Researcher: An arginine follows two phenylalanines on one strand of our target, the small ubiquitin-related modifier from Mesangiospermae. What does an antibody Fv need to fit there?

Target sequence: MSATQEEDKKPGEQGGAHINLKVKGQDGNEVFFRIKRSTQLKKLMNAYCDRQSVDFNSIAFLFDGRRLRAEQTPDELDMEDGDEIDAMLHQTGGGGANGLNLLCI

Starting Fv: VH: EVQLVESGGGLVQPGGSLRLSCAASGFTYNYAWTHWVRQAPGKGLEWVASIFWAINDTSYADSVKGRFTISADTSKNTAYLQMNSLRAEDTAVYYCAREKFEYPLSGGAFEYWGQGTLVTVSS VL: DIQMTQSPSSLSASVGDRVTITCRASQSIGNYLAWYQQKPGKAPKLLIYSASSLASGVPSRFSGSRSGTDFTLTISSLQPEDFATYYCQQTYSDPYTFGQGTKVEIK

Predicted structure:
């Protein structure tokens, strides 16, 4: 029998561990990040926006339906390996001729 | 095919400097962890440093902190290890390695390795 | 730092033997454990990731398992190409420490 209850404690010690996080856009596109549990999510958010060529202030990031703040860390939010962050465009899309402007405010 | 090629090894005197390069083809460095691992002659493997380019997240073994700097140049798809204040105990084959970025993720395991480059620190 | 204690340091075996190598972490690391094979003059090759998942292109005679902080690499039927040095590595947190290695030699 495995000792799962004792040996499967969440690895949540003082920012040493890395976890894999998935950022899912409204189009279903997924980007994966492996970051330290102590890393401020601002770094992940900036990297995501750079990859998608959008302004940082045009995207809201959600975890468990709640808006993430740039200063928060995976440790503070008790995130686990494989957790999903939703990336949502602040403004409703649809009107602009410029695709980048649709992804910005 | 994914390939990693190290270069820049050689003979250097104690206190000297070298810069190692790890050129990648078949994927980009931006969105996966890149590592340097060394192996002294006849010894085991020792992790040295890591970088995640997209967020400039770096970490170093205590034995090299303050002396070595890991960096990357996305335009050349190349990672670097700047080694300063070299000591005899830094003599090793230096490998670069990379984690798998695409699904299924490898839990931080080093999927891809270069061939290694020899650094000899000797008077 | 997380210490990885690997045993045995070396072993002698014959083709067809079942070989077991163990690795113990000094603290909980979950499934963040990799196994590598290294032949003389060559870079390490990933065999097992996440404690038990077989890496791409690795023969099915290799398997990994975990019980708490104890990890096992098993070669079910040793082949001539399997004589090498094997390393475990924890990938949980920096420094990403390796075991000292296990040399598998022909008997």
């Amino acid at each position: 029998m495995s000792a799962t209850q004792e040996e499967d404690k969440k690895p949540g010690e003082q920012g040493g561990a890395h976890i894999n996080l998935k950022v899912k856009g409204q189009d279903g596109n997924e980007v994966f990040f492996r970051i330290k549990r102590s890393t401020q999510l601002k770094k992940l958010m900036n990297a995501y926006c750079d990859r998608q060529s959008v302004d940082f202030n045009s995207i809201a990031f959600l975890f468990d339906g709640r808006r993430l703040r740039a200063e928060q860390t995976p440790d503070e939010l008790d995130m686990e390996d494989g957790d999903e962050i939703d990336a949502m465009l602040h403004q409703t899309g649809g009107g602009g001729a410029n695709g980048l402007n649709l992804l910005c405010i | 095919e994914v390939q990693l090629v190290e270069s820049g090894g050689g003979l250097v005197q104690p206190g000297g400097s070298l810069r190692l390069s790890c050129a990648a083809s078949g994927f980009t460095y931006n969105y996966a962890w890149t590592h340097w691992v060394r192996q002294a002659p006849g010894k085991g493997l020792e992790w040295v440093a890591s970088i995640f380019w997209a967020i400039n997240d770096t970490s170093y073994a205590d034995s090299v902190k303050g002396r070595f700097t890991i960096s990357a140049d996305t335009s050349k798809n190349t990672a670097y290890l700047q080694m300063n204040s070299l000591r005899a105990e830094d003599t090793a084959v230096y490998y670069c390695a990379r984690e798998k970025f695409e699904y299924p993720l490898s839990g931080g395991a080093f999927e891809y390795w270069g061939q290694g480059t020899l650094v000899t620190v000797s008077s | 730092d997380i210490q990885m204690t690997q045993s045995p340091s070396s072993l002698s075996a014959s083709v067809g033997d079942r070989v077991t190598i163990t690795c113990r972490a000094s603290q909980s690391i979950g499934n963040y454990l990799a196994w590598y094979q290294q032949k003389p003059g060559k870079a390490p090759k990933l065999l097992i990731y996440s404690a038990s998942s077989l890496a791409s292109g690795v023969p099915s005679r290799f398997s990994g398992s975990r019980s708490g902080t104890d990890f096992t690499l098993t070669i079910s039927s040793l082949q001539p190409e399997d004589f090498a040095t094997y390393y475990c590595q924890q990938t949980y947190s920096d420094p990403y420490t390796f075991g000292q290695g296990t040399k598998v030699e022909i008997k």

Modeller: The structures and outcomes are all computed predictions, not measurements. HC and LC mark the antibody's heavy- and light-chain residues, numbered sequentially along each chain; unmarked residues are the target's.

Researcher: The first step changes HC Tyr31 to Phe and HC Glu102 to Ile, from a start with no reliable placement or contacts. What happens?

Modeller: The pair is predicted to boost binding and becomes the running best. HC Phe31 rests against Val31, Phe33 and Arg51, while HC Ile102 makes a backbone hydrogen bond to Asn20. A ring without a hydroxyl may suit that partly hydrophobic patch, though either replacement could be responsible.

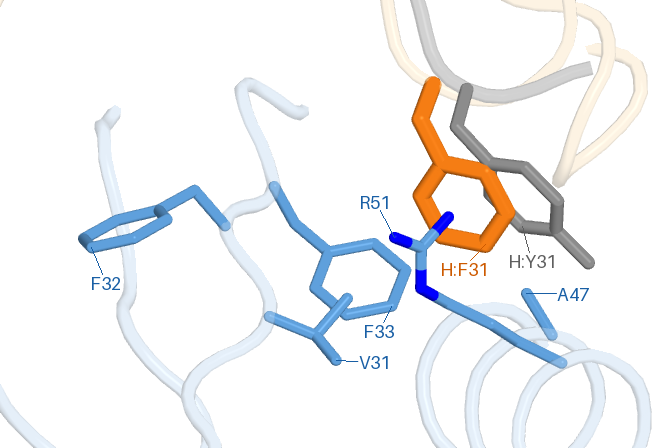
HC Tyr31 to Phe near Val31, Phe33 and Arg51, with the old side chain gray, the new orange and target residues blue. In every panel, a dashed line is a polar contact in that particular model; the discussion ignores those that don't recur across predictions.

Researcher: And HC Thr58 to Ser? The threonine has a backbone hydrogen bond to Lys36.

Modeller: It scores about level, so the running best stands. Serine only grazes Lys36, suggesting that bond contributes little.

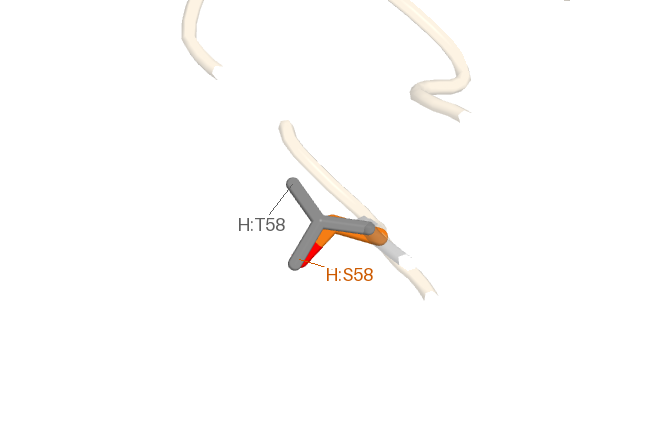
HC Thr58 to Ser, with no target residue close enough to draw.

Researcher: What about HC Leu105 to Arg with LC Tyr32 to Arg? The leucine brushes Asn20 and Asp81; the tyrosine contacts Gly16 and hydrogen-bonds to Asp81.

Modeller: The modelled interaction gets weaker, and neither is kept. LC Arg32 gains a salt bridge to Asp81 and a bond to His18's backbone, while HC Arg105 skims Asp81. Losses elsewhere, including the bond from HC Ile102 to Asn20, may outweigh those gains.

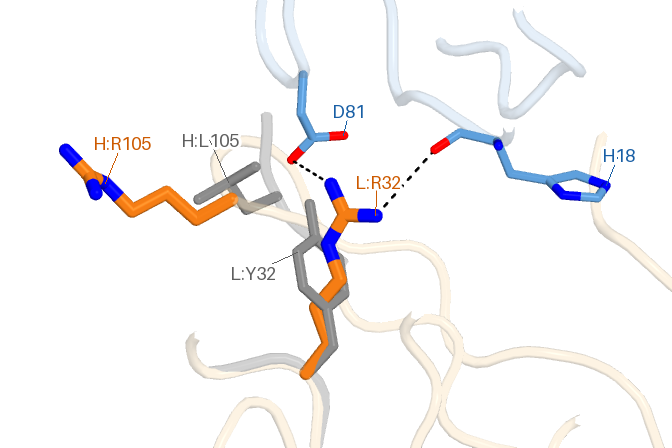
LC Tyr32 to Arg and HC Leu105 to Arg with His18 and Asp81, the old binder overlaid on the new pose.

Researcher: HC Phe101 lies against Phe32, and HC Gly108 just reaches Arg34. Suppose we change HC Phe101 to Met and HC Gly108 to Asp?

Modeller: That scores far below the running best and is dropped. No dependable placement remains. Losing an aromatic contact could matter, as could restricting a loop that needs glycine's flexibility.

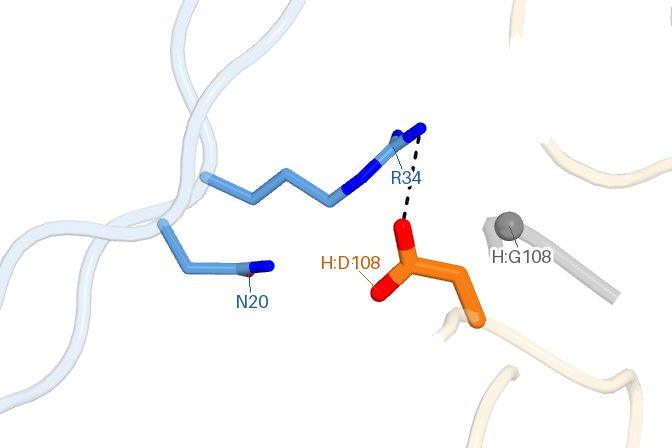
HC Gly108 to Asp, near Asn20 and Arg34.

Researcher: How about HC Phe31 to Ile with LC Ser93 to Val? The ring meets Val31, Phe33 and Arg51; the serine grazes Ala17.

Modeller: The calculation strongly disfavors them, so both are discarded. The Fv has no convincing position. Perhaps branched isoleucine cannot substitute for a flat ring, but the valine may also hurt.

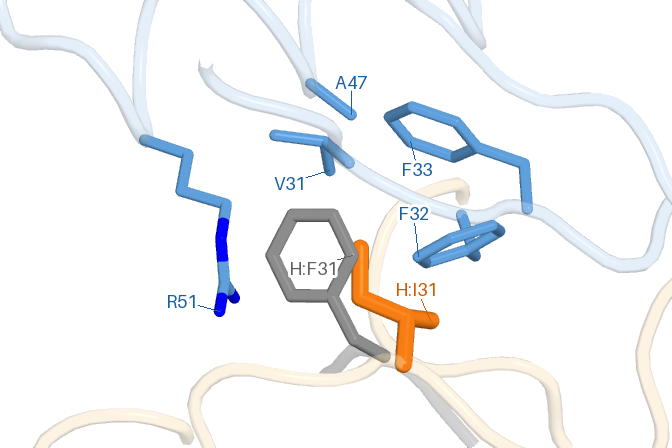
HC Phe31 to Ile, beside Val31, Phe33 and Arg51.

Researcher: And HC Phe31 to Pro, at that same patch, with LC Tyr92 to Arg? The tyrosine lies along Gly15 and Gly16 and pairs backbones with Ala17.

Modeller: This is predicted to diminish binding greatly and is set aside. The new contacts are uncertain, but removing both rings plausibly costs packing on both chains.

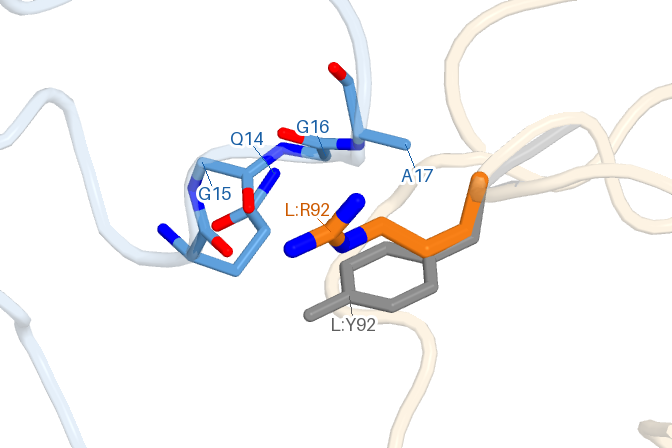
LC Tyr92 to Arg beside Gln14 through Ala17, the variant overlaid on the earlier pose.

Researcher: What of HC Thr58 to Trp and HC Pro104 to Met? The threonine bonds to Lys36; the proline lightly contacts Asn20, Asp81 and Gly82.

Modeller: They score far below the running best, which stays. No trustworthy complex emerges. Tryptophan may be too bulky where serine fits, or methionine may disturb its loop.

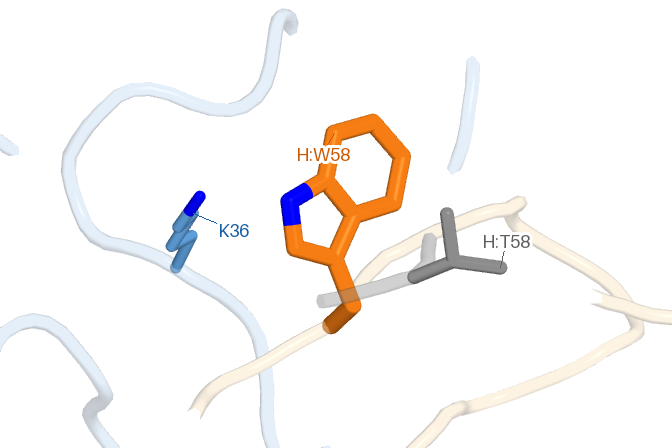
HC Thr58 to Trp, next to Lys36.

Researcher: HC Tyr103 touches Asn20, Lys22, Phe32 and Gly82, bonding to Gly82's backbone; HC Gly107 has no lasting contact. What follows from HC Tyr103 to Lys and HC Gly107 to Val?

Modeller: The prediction hardly moves, and neither is adopted. Neither new residue holds the target, but the Fv shifts: HC Asp57 forms a salt bridge with Lys43, HC Ser59 bonds to Lys36, and HC Pro104 meets Phe32. These may offset packing lost here and elsewhere.

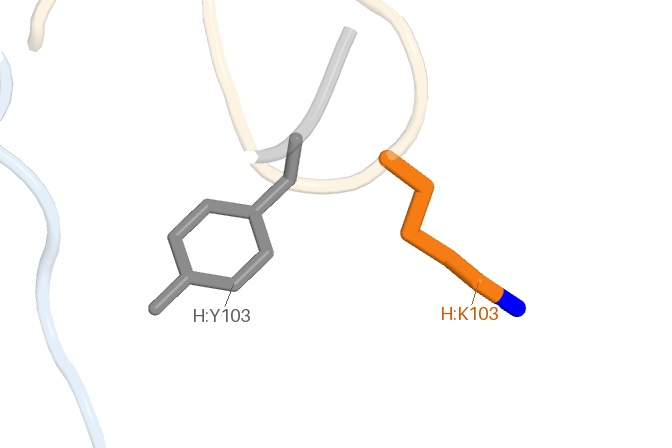
HC Tyr103 to Lys, the old binder overlaid on the new pose, with no target residue close enough to draw.

Researcher: And HC Ile55 to Leu with LC Asp94 to Glu? The isoleucine touches Ile35 and Lys43; the aspartate has no regular partner.

Modeller: The calculation favors this step, making it the running best. HC Leu55 sits against Phe33 and Lys43, LC Glu94 reaches His18, and HC Ser59 bonds to Lys36. Different branching and a longer acidic side chain may each improve the fit.

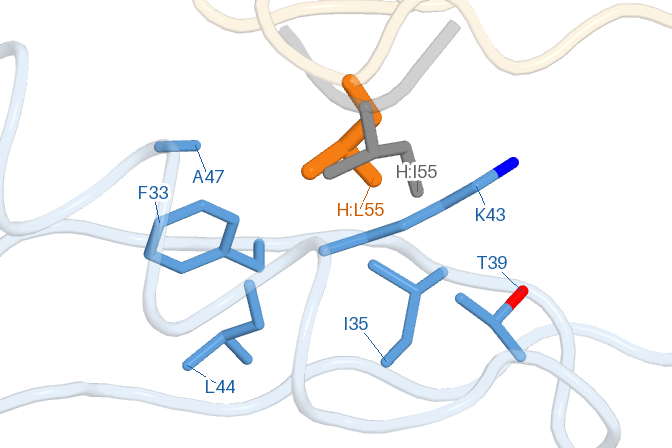
HC Ile55 to Leu, among Phe33, Ile35 and Lys43.

Researcher: What about HC Phe31 to Tyr with HC Tyr103 to Gly? The old rings cover the Val31 patch and the surface around Phe32, respectively.

Modeller: The modelled interaction gets much weaker, so neither stays. HC Tyr31 bonds to Asp50 and retains Arg51 but leaves Val31 and Phe33. HC Gly103 scarcely reaches Phe32, and its neighbors lose backbone bonds to Asn20. The hydroxyl may draw the ring away, while glycine may loosen a loop that tolerates lysine.

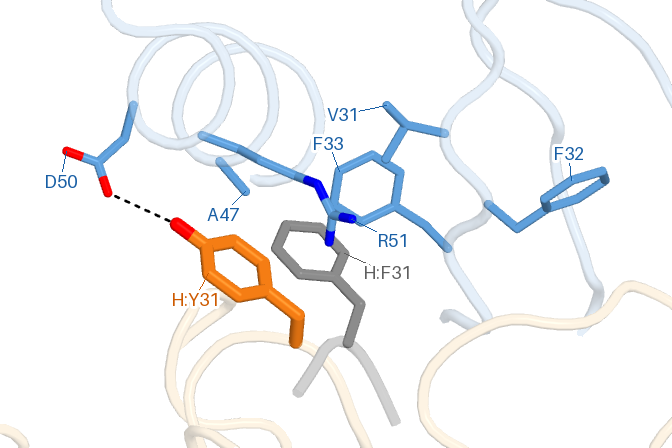
HC Phe31 to Tyr, with Val31, Phe33, Asp50 and Arg51.

Researcher: How do LC Gly30 to Ser and LC Tyr32 to Glu fare? The glycine has no persistent contact; the tyrosine bonds to Asp81.

Modeller: They score above the running best and are carried forward. LC Ser30 meets Glu13, while LC Glu32 bonds to Gly16's backbone and forms a salt bridge with Arg34. Contacts with Asp8 and Lys9 appear elsewhere. Negative charge near Arg34 may suit LC position 32 better than the earlier arginine, though neither is tested alone.

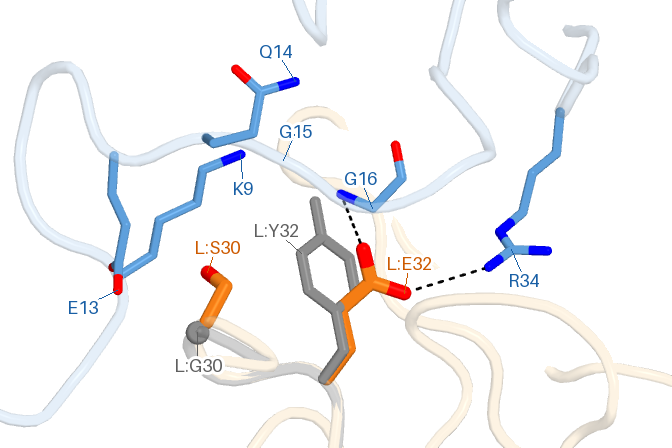
LC Gly30 to Ser and LC Tyr32 to Glu with Glu13, Gly16 and Arg34, the old binder overlaid on the new pose.

Researcher: And LC Pro95 to Ala? The proline makes no sustained target contact.

Modeller: It is predicted to boost binding and joins the running best. Alanine also stays off the target, but LC Glu94 now meets Lys36, and LC Tyr96 switches its hydrogen bond from His18 to Arg34. LC Glu32 loses its Gly16 bond. Releasing proline's backbone constraint probably lets the neighbors settle differently.

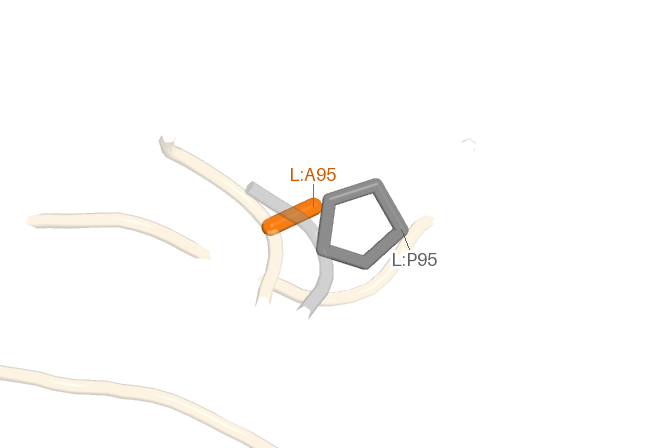
LC Pro95 to Ala, with no target residue close enough to draw.

Researcher: What about HC Pro104 to Gly and HC Leu105 to Phe? Both old residues have backbone bonds to Asn20.

Modeller: Predicted binding is essentially unchanged, and the running best stands. HC Phe105 covers Asn20, Phe32 and Gly82, and HC Ser106 gains backbone bonds. However, HC Phe101 loses Phe32 and HC Ile102 its Asn20 bond, so the exchange seems even.

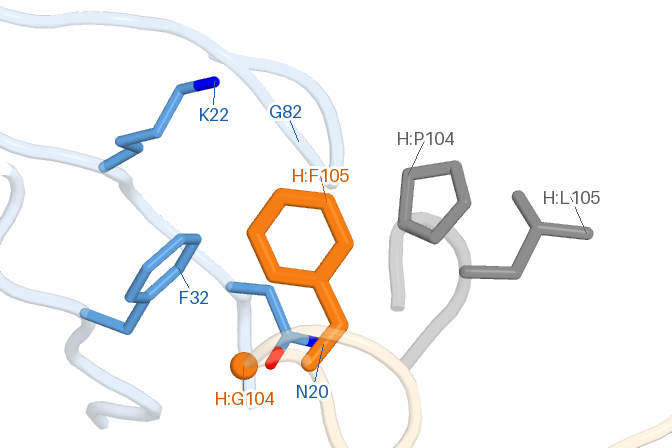
HC Pro104 to Gly and HC Leu105 to Phe with Asn20, Phe32 and Gly82, the old binder overlaid on the new pose.

Researcher: HC Glu99 forms a salt bridge with Arg34, which HC Gly108 brushes. What do HC Glu99 to Tyr and HC Gly108 to Pro do?

Modeller: They are heavily disfavored by the calculation and dropped. No reliable arrangement remains. Tyrosine removes the charge and proline restricts the backbone; either could explain it.

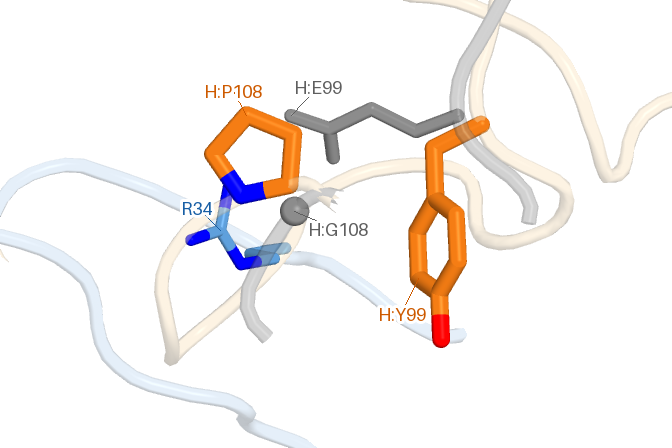
HC Glu99 to Tyr and HC Gly108 to Pro near Arg34, the variant overlaid on the earlier pose.

Researcher: And HC Asn56 to Asp with HC Ser59 to Leu? The asparagine grazes Lys43; the serine hydrogen-bonds to Lys36.

Modeller: The modelled interaction gets far weaker, and neither is retained. The placement is too uncertain for contacts to explain why, though leucine lacks serine's bonding hydroxyl.

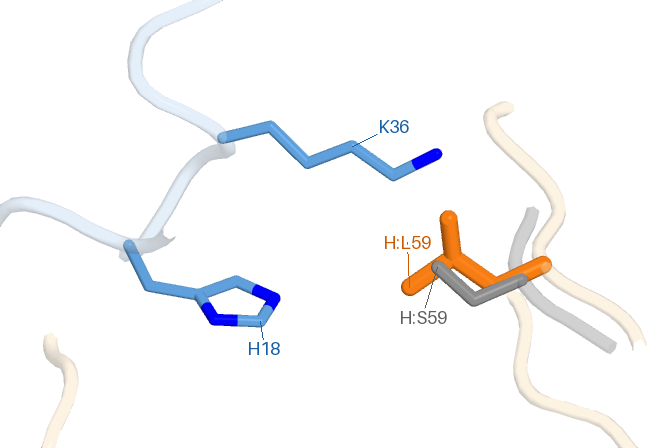
HC Ser59 to Leu near His18 and Lys36, the variant overlaid on the earlier pose.

Researcher: Which design is best overall?

Modeller: The one carrying HC Phe31, HC Leu55, HC Ile102, LC Ser30, LC Glu32, LC Glu94 and LC Ala95. It scores far above the start, with a confidently predicted interface.

Final Fv: VH: EVQLVESGGGLVQPGGSLRLSCAASGFTYNFAWTHWVRQAPGKGLEWVASIFWALNDTSYADSVKGRFTISADTSKNTAYLQMNSLRAEDTAVYYCAREKFIYPLSGGAFEYWGQGTLVTVSS VL: DIQMTQSPSSLSASVGDRVTITCRASQSISNELAWYQQKPGKAPKLLIYSASSLASGVPSRFSGSRSGTDFTLTISSLQPEDFATYYCQQTYSEAYTFGQGTKVEIK

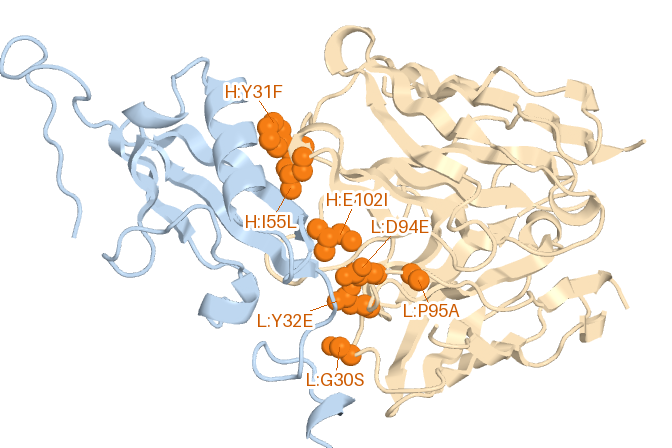
The final complex, target pale blue and binder pale orange, with side chains that differ from the start as orange spheres.

Researcher: So what does this target want?

Modeller: The predictions favor hydrophobic side chains over its strand: HC Phe31 and HC Leu55 around Phe33, and HC Phe101 and HC Tyr103 at Phe32. They favor acids facing its basic residues: HC Glu99 and LC Glu32 at Arg34, and HC Asp57 and LC Glu94 at Lys36. HC Trp33 spans both, LC Tyr92 lines the glycine-rich loop, and the loop bearing HC Ile102 holds Asn20 through backbone bonds. Only LC Ala95 earns individual credit.

The calculations argue against replacing HC Phe31 or HC Gly108, putting arginine at LC position 32 or glycine at HC position 103, and adding bulk at HC positions 58 and 59. Those warnings all come from paired replacements, so the blame on any single residue remains an inference.